Interviewer: The target is a HEPN domain-containing protein from Enterobacterales: MTIESTDFLRSSEHCLLLDEEVGFRNAVSRAYYAMFHKAGETLESVPCADHNHHANLINYMQGRLGVPVEKISASRLKILAYDLRQMRQARNEADYRLSESKINANVAKEAILTAQHFFKRIS

The starting nanobody, numbered sequentially along its chain, is: DVQLVESGGGLVQPGGSLRLSCAASESISSFFRMAWYRQGPGEQRELVAVISLAGYRYYADSVKGRFTISRDNAKNMVYLLMSNLRPEDTAVYYCNRFEEEPWGQGTQVTVSS

The two are predicted to dock like this:
């Protein structure tokens, strides 16, 4: 069996329906992974990395690893990298800040909308 | 449906300053993305600045160091402080989240001697 980036987005939407904090946290986390994997599926020239594949992808999109060679303009990739980086921070909070309660239904819904926007703009 | 209304534009001399405001019809406290765009005569709409929920900012190269985006979640406001304005900053400025319809009417900024 195989899965794709859209499966993570669908999982994010299902987690939102739990209508409780753990569901909202998981919705944020899965929305981020949907974006991360969508970029990996779409971008053709991401350099190989031994470690920290998340930072590698973001650095590539920002042009820190040389000029990106993609169908998408470098300026759009920089904006998409910014969006991906902000969602990564939200994923870190959702997954690891267990004593904080900043993540609610509205934040989870916004994470899904952000992932949907990312899917449109990277394609 | 969140409605975003831009204001604060005007006529200003080169080197001058303006502060643009974006008023939201509902709470922005959960919004991951708030942005300013601009469109000059006969040009495509372009991104100027973005601010995240956590307050991290992104600026187009043409405005970096001169413009500051900020947000006030308590007032449901997003601001663009424009300093050291140049004639090429002349445009209609728009507030939006995801570059999607509907766009507001915008607020005109004209930088002229």
């Amino acid at each position: 069996m195989t899965i794709e980036s859209t499966d993570f987005l669908r999982s994010s939407e299902h987690c939102l329906l739990l209508d409780e904090e753990v569901g909202f946290r998981n919705a944020v986390s899965r929305a981020y992974y949907a974006m991360f994997h969508k970029a990996g599926e779409t971008l053709e020239s991401v350099p190989c990395a031994d470690h920290n594949h998340h930072a590698n992808l973001i650095n590539y999109m920002q042009g820190r690893l040389g000029v990106p060679v993609e169908k998408i303009s470098a300026s759009r990739l920089k904006i998409l990298a910014y969006d991906l980086r902000q969602m990564r921070q939200a994923r870190n909070e959702a997954d690891y800040r267990l004593s904080e309660s900043k993540i609610n239904a509205n934040v989870a819904k916004e994470a899904i909308l952000t992932a949907q926007h990312f899917f449109k703009r990277i394609s | 449906d969140v409605q975003l209304v831009e204001s604060g534009g005007g006529l200003v001399q080169p080197g001058g300053s303006l502060r643009l405001s974006c008023a939201a019809s509902e709470s922005i406290s959960s919004f991951f993305r708030m942005a300013w765009y601009r469109q000059g005569p006969g040009e495509q709409r372009e991104l100027v600045a973005v601010i995240s929920l956590a307050g991290y900012r992104y600026y187009a190269d043409s405005v970096k160091g001169r413009f500051t985006i900020s947000r006030d979640n308590a007032k449901n406001m997003v601001y663009l402080l424009m300093s050291n304005l140049r004639p090429e900053d002349t445009a209609v400025y728009y507030c939006n989240r995801f570059e999607e319809e509907p766009w507001g009417q915008g607020t005109q900024v004209t930088v002229s001697s």

Designer: Every structure and binding outcome here is computed rather than measured.

Interviewer: Would the nanobody mutations Tyr56→Met/Glu99→Asp leave binding unaffected?

Designer: No, predicted binding drops sharply, so the starting design remains the parent. In CDR2, Tyr56 lies against target Gln86 and makes a backbone hydrogen bond with target Tyr82. The pose shifts, and Met56 only grazes target Glu110. In CDR3, Asp99 trades the salt bridge with target Arg121 for one with Arg76, though a backbone hydrogen bond links it to Arg121. The nanobody also loses contacts with target Leu113 and Lys120. Neither mutation can be blamed individually.

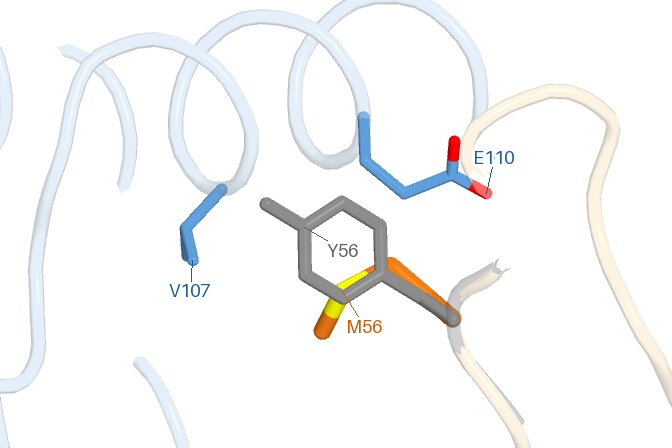
Tyr56→Met near target Val107 and Glu110, with the old binder laid onto the new pose, the old side chain gray, the new one orange and target residues blue. Dashes in these pictures mark polar contacts in a single prediction; only those that persist from model to model count as bonds in the text.

Interviewer: Is Arg33→Phe/Tyr56→Asp/Phe98→Met favourable or unfavourable?

Designer: Neither; it looks neutral in the prediction, and the parent stays. In CDR1, Phe33 replaces a salt bridge to target Asp83 with packing against Tyr82, Asp83, Gln86 and Thr114. Asp56 adds a hydrogen bond to target Gln86, while the nanobody's Glu100 loses its bridge to target Lys120. In CDR3, Met98 preserves the phenylalanine's contacts with target Leu113, Thr114 and His117, plausibly because it too is long and hydrophobic.

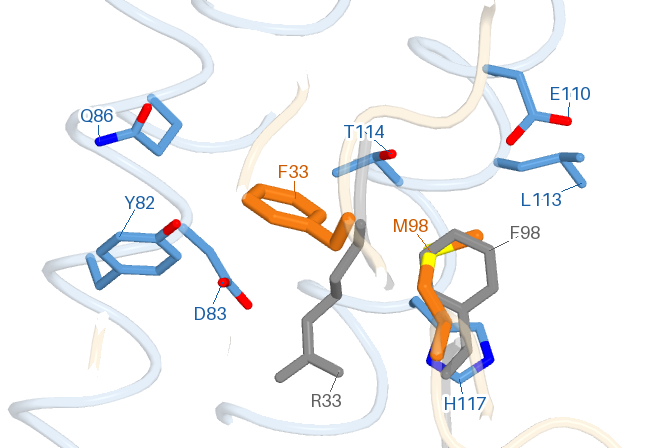
Phe98→Met and Arg33→Phe among target Tyr82, Asp83, Gln86, Leu113, Thr114 and His117.

Interviewer: Is Ser30→Ala/Phe98→Val likely to strengthen binding?

Designer: No, it is predicted to weaken it greatly and is discarded. In the parent, CDR1's Ser30 rests against target Asn106 and Val107. Alanine removes its hydroxyl, and valine may be too short to cover the patch under Phe98. The variant has no reliable pose, so that remains an inference.

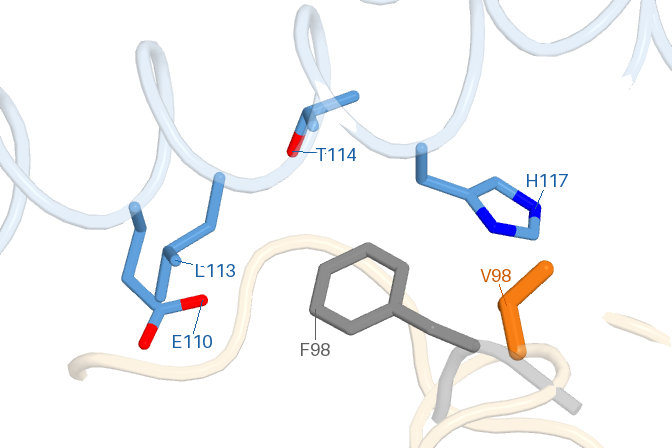
Phe98→Val near target Leu113, Thr114 and His117, with the variant laid onto the parent's pose.

Interviewer: Would Arg33→Ser/Phe98→Tyr leave binding as it is?

Designer: No, computed binding falls steeply, and the parent stands. Ser33 offers neither arginine's charge for target Asp83 nor phenylalanine's bulk, and Tyr98 brings a hydroxyl toward the patch around target Leu113. Either could hurt, but no trustworthy arrangement emerges to examine.

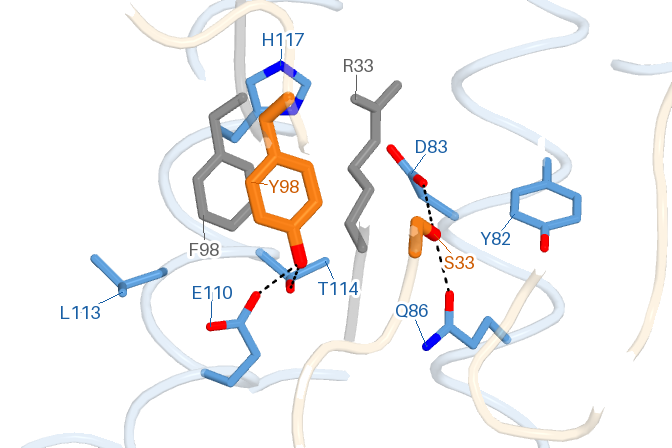
Phe98→Tyr and Arg33→Ser with target Asp83, Gln86, Leu113, Thr114 and His117.

Interviewer: How about Val50→Leu/Ala54→Phe/Glu99→Asp: favourable or unfavourable?

Designer: Favourable in the prediction, and all three enter the new parent. In CDR2, Ala54 has no stable contact, whereas Phe54 reaches target Gln89, Ala90 and Glu93. Leu50 keeps valine's contact with target Tyr82, and Asp99 only brushes target Arg121. Elsewhere, the nanobody's Phe32 gains a backbone hydrogen bond with target Gln86 as its Ser52 loses a hydrogen bond there. A ring covering more of the helix is a plausible explanation, though its effect is not isolated.

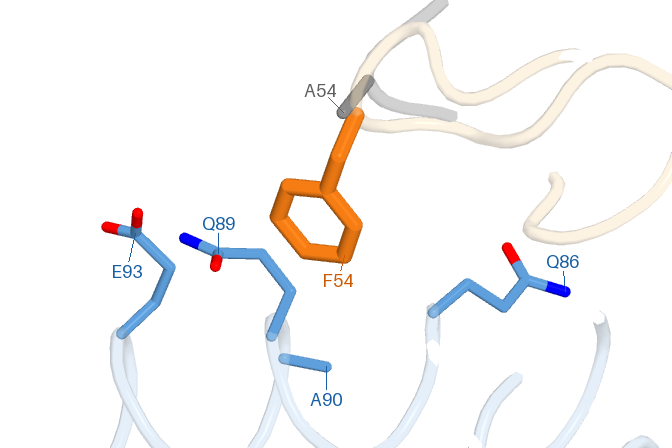
Ala54→Phe beside target Gln86, Gln89, Ala90 and Glu93.

Interviewer: Is Phe31→Asn/Phe98→Lys likely to improve binding?

Designer: No, the expected binding is far weaker, so the parent is unchanged. CDR1's Phe31 lies against target Glu110, and Phe98 against target Leu113, Thr114 and His117. Replacing both rings with polar or charged groups probably removes too much packing, although the complex cannot be modelled with confidence.

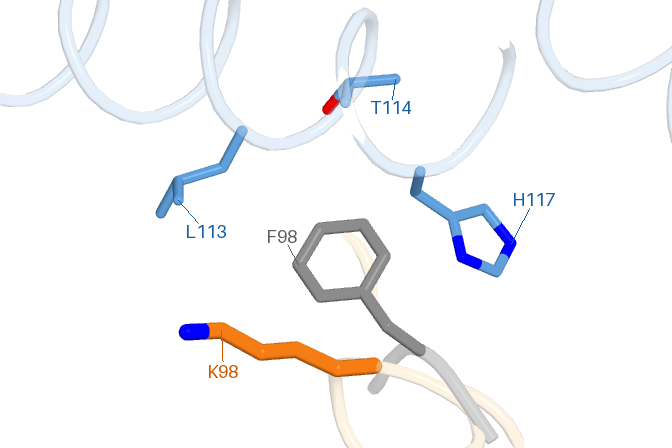
Phe98→Lys near target Leu113, Thr114 and His117, with the variant superposed on the parent's pose.

Interviewer: Is it true that Glu100→Asp would leave binding unaffected?

Designer: Yes, predicted binding is essentially unaffected, and Glu100 stays. In this parent, that CDR3 glutamate only skims target Lys120, while aspartate forms a salt bridge with it. The nanobody's Asp99 also bridges to target Arg121, but its Phe54 loses target Glu93. Extra charge pairs may be worth little where water competes for them.

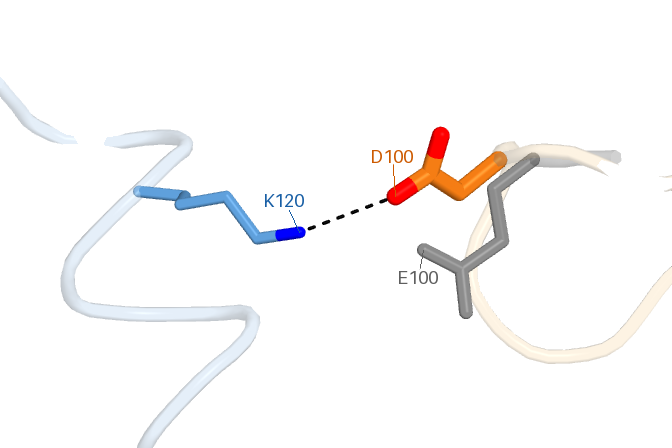
Glu100→Asp beside target Lys120.

Interviewer: Is Ser52→Val/Leu53→Phe/Phe54→Thr favourable or unfavourable?

Designer: Unfavourable, by the prediction, and these CDR2 mutations are dropped. Val52 keeps serine's contact with target Gln86 but loses the backbone hydrogen bond with target Tyr82. Phe53, like leucine, hardly engages the target. Thr54 contacts target Gln86 and Gln89 but leaves Ala90 and Glu93. Both the lost bond and the smaller side chain at 54 could contribute.

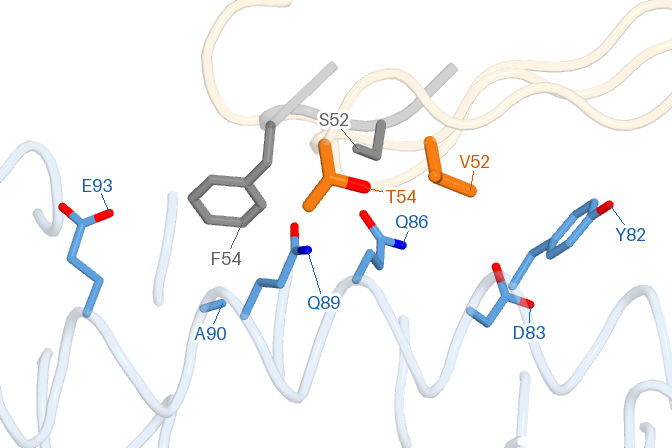
Phe54→Thr and Ser52→Val with target Tyr82, Gln86, Gln89, Ala90 and Glu93.

Interviewer: Is Tyr56→Met/Arg97→Lys likely to strengthen binding?

Designer: Yes, the prediction improves, and this becomes the parent. Met56 retains tyrosine's contacts with target Tyr82, Arg85 and Gln86, giving up Gln89. In CDR3, Lys97 preserves arginine's salt bridge with target Glu110. Nearby, the nanobody's Asp99 gains a hydrogen bond to target His117 and packing and a salt bridge with Arg121, which may explain the gain. Met56 and Asp99 are the pair that fares so badly in the first step, so their effect evidently depends on the surrounding residues.

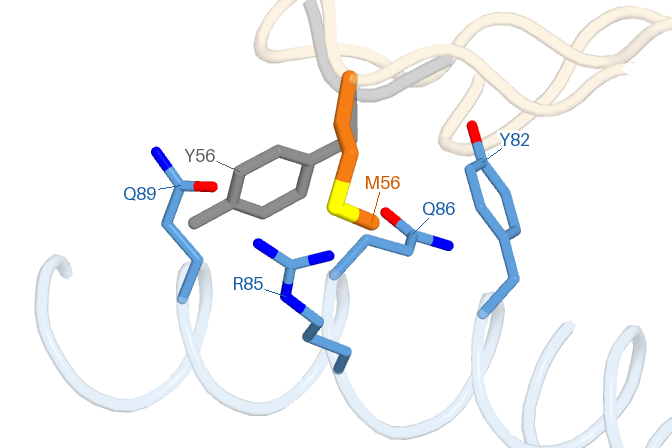
Tyr56→Met among target Tyr82, Arg85, Gln86 and Gln89.

Interviewer: Would Leu50→Ser/Tyr58→Phe/Phe98→Asn make no difference?

Designer: It would make one: modelled binding drops, and the parent is kept. Ser50 still touches target Tyr82, and Phe58 in CDR2 still meets target Ile79 and Tyr82. Asn98 forms hydrogen bonds with target His117 and Arg121 but abandons Leu113 and Thr114. New contacts with target Lys78, Lys102 and Val107 appear elsewhere, yet apparently do not make up for the lost hydrophobic surface.

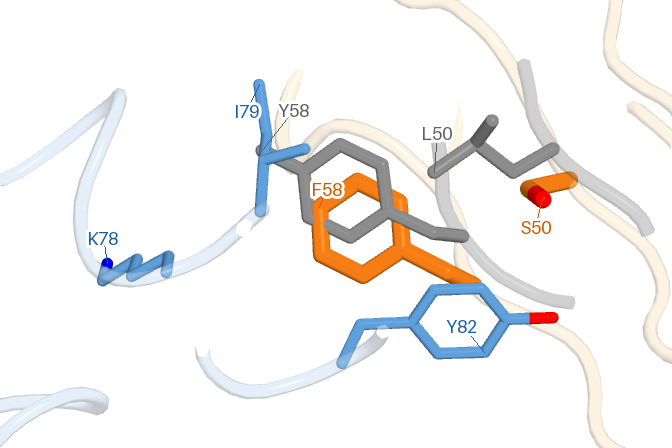
Tyr58→Phe and Leu50→Ser near target Lys78, Ile79 and Tyr82.

Interviewer: Is Leu50→Phe/Ser52→Ala/Phe98→Pro favourable or unfavourable?

Designer: Strongly unfavourable in the prediction, so none is retained. No dependable pose results, leaving only possibilities: Phe50 may crowd target Tyr82, Ala52 lacks a hydroxyl beside target Gln86, and Pro98 constrains CDR3 while removing the ring that covers target Leu113.

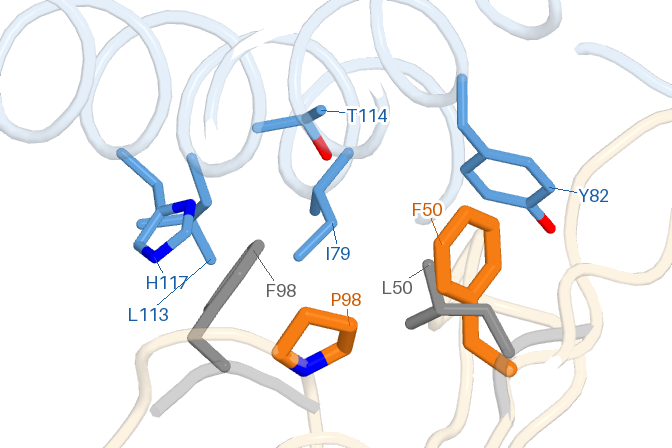
Phe98→Pro and Leu50→Phe near target Ile79, Tyr82, Leu113, Thr114 and His117, with the variant laid onto the parent's pose.

Interviewer: Is Leu53→Ile likely to strengthen binding?

Designer: Yes, it is predicted to, and Ile53 joins the parent. Its own contacts do not explain this: leucine grazes target Val107, and isoleucine makes no lasting contact. However, the nanobody's Ser52 now presses against target Tyr82, and its Tyr58 against target Lys78. Branching closer to the backbone may help settle CDR2.

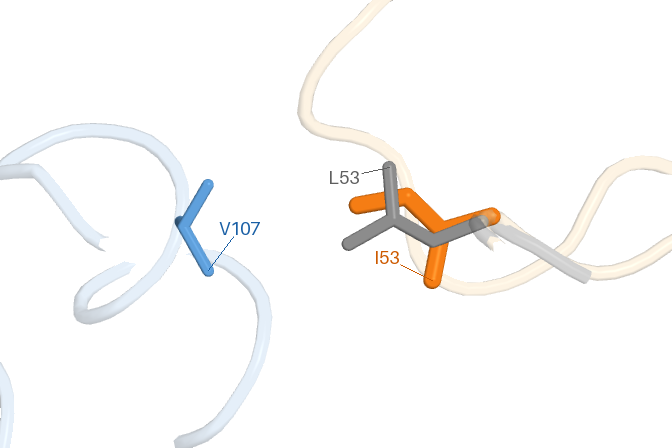
Leu53→Ile near target Val107.

Interviewer: Would Phe98→Lys on its own leave binding unaffected?

Designer: No, computed binding weakens, and Phe98 stays. Lysine keeps contact with target His117 but loses Leu113 and Thr114. This isolated mutation suggests that the patch prefers a broad nonpolar surface to a slender chain with a charged tip.

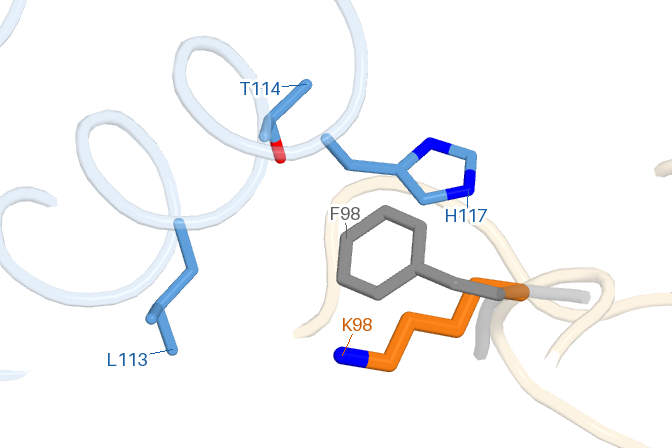
Phe98→Lys beside target Leu113, Thr114 and His117.

Interviewer: Is Ile51→Ser/Ile53→Val/Tyr58→Phe favourable or unfavourable?

Designer: Unfavourable as modelled, and the parent carries on. Position 51 only brushes target Tyr82 either way, Val53 skims target Gln86 and Lys102, and Phe58 keeps tyrosine's contacts with target Lys78, Ile79 and Tyr82. The nanobody's Phe54 gains target Lys102, while its Ser52 stops packing against target Tyr82. These modest differences explain little; perhaps the smaller side chains support CDR2 less well.

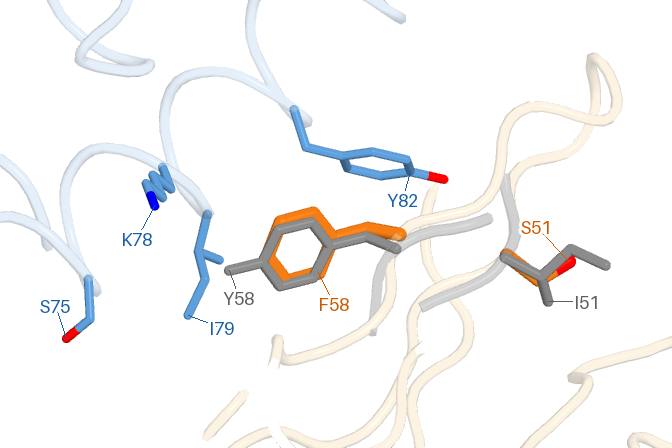
Tyr58→Phe and Ile51→Ser with target Ser75, Lys78, Ile79 and Tyr82.

Interviewer: Is Asp99→Tyr likely to tighten binding?

Designer: No, it is predicted to be neutral, so Asp99 remains. Tyrosine gives up the hydrogen bond to target His117 and the salt bridge to Arg121, yet still lies against that arginine. The ring may compensate, and a negative charge here seems optional.

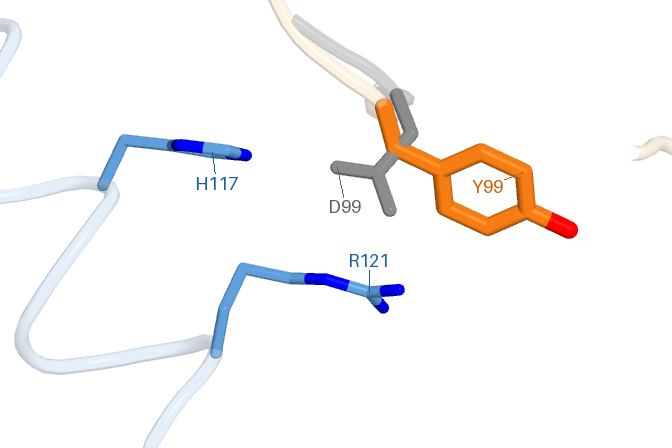
Asp99→Tyr beside target His117 and Arg121.

Interviewer: Would the reversion Lys97→Arg leave binding unaffected?

Designer: No, expected binding drops, and Lys97 is kept. Both residues bridge to target Glu110, but with arginine the nanobody's Asp99 loses its hydrogen bond to target His117 and its packing against Arg121, and its Tyr58 leaves target Lys78. The bulkier arginine tip may seat the interface less well. This supports a role for Lys97 in the earlier gain alongside Met56.

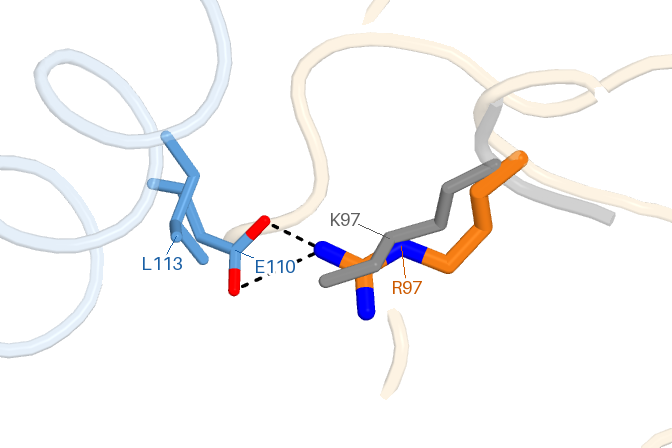
Lys97→Arg near target Glu110 and Leu113.

Interviewer: Is Phe32→Trp/Phe98→Leu favourable or unfavourable?

Designer: Unfavourable in the prediction, and the parent is retained. CDR1's Phe32 nestles among target Met87, Ala90, Val107, Glu110 and Ala111; tryptophan exchanges Glu110 for Thr114. Leu98 preserves phenylalanine's contacts. The nanobody's Arg33 gains a hydrogen bond to target His117 as its Asp99 loses one, along with packing against target Arg121. The larger ring at 32 or the smaller side chain at 98 may disturb the fit.

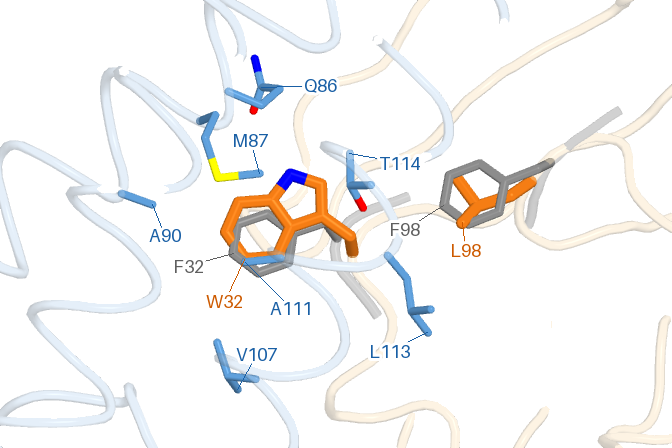
Phe32→Trp and Phe98→Leu among target Met87, Ala90, Val107, Ala111, Leu113 and Thr114.

Interviewer: Which design comes out best overall?

Designer: The one carrying Val50→Leu/Leu53→Ile/Ala54→Phe/Tyr56→Met/Arg97→Lys/Glu99→Asp. It has a confidently modelled interface and is predicted to bind far better than the starting nanobody.

Its sequence is: DVQLVESGGGLVQPGGSLRLSCAASESISSFFRMAWYRQGPGEQRELVALISIFGMRYYADSVKGRFTISRDNAKNMVYLLMSNLRPEDTAVYYCNKFDEEPWGQGTQVTVSS

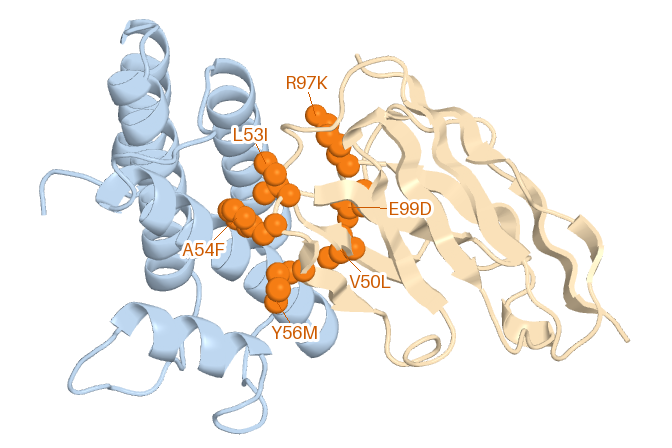
The whole final complex, with the target pale blue, the binder pale orange and side chains that differ from the start as orange spheres.

Interviewer: What does this target want from a binder?

Designer: The predictions favour nonpolar packing across its helices. The nanobody's Phe98 covers target Leu113, Thr114 and His117, and its Phe32 sits among target Met87, Ala90, Val107 and Ala111. Phe54 adds a ring over target Gln89 and Ala90. Leu50, Ser52, Met56 and Tyr58 gather around target Tyr82, with the small serine also hydrogen-bonding to target Gln86 and Ile53 possibly supporting the loop.

Among the charges, the predictions prefer lysine to arginine at nanobody position 97, opposite target Glu110. Arg33, Asp99 and Glu100 pair with target Asp83, Arg121 and Lys120 respectively, but each can be replaced in some variant without a predicted loss.

The predictions argue against lysine at 98 and, less directly, against short or polar residues there; only methionine, in combination, holds level. Combinations that shrink CDR2's hydrophobic residues or replace Ser52 also fare worse, and extra salt bridges alone do not ensure better predicted binding.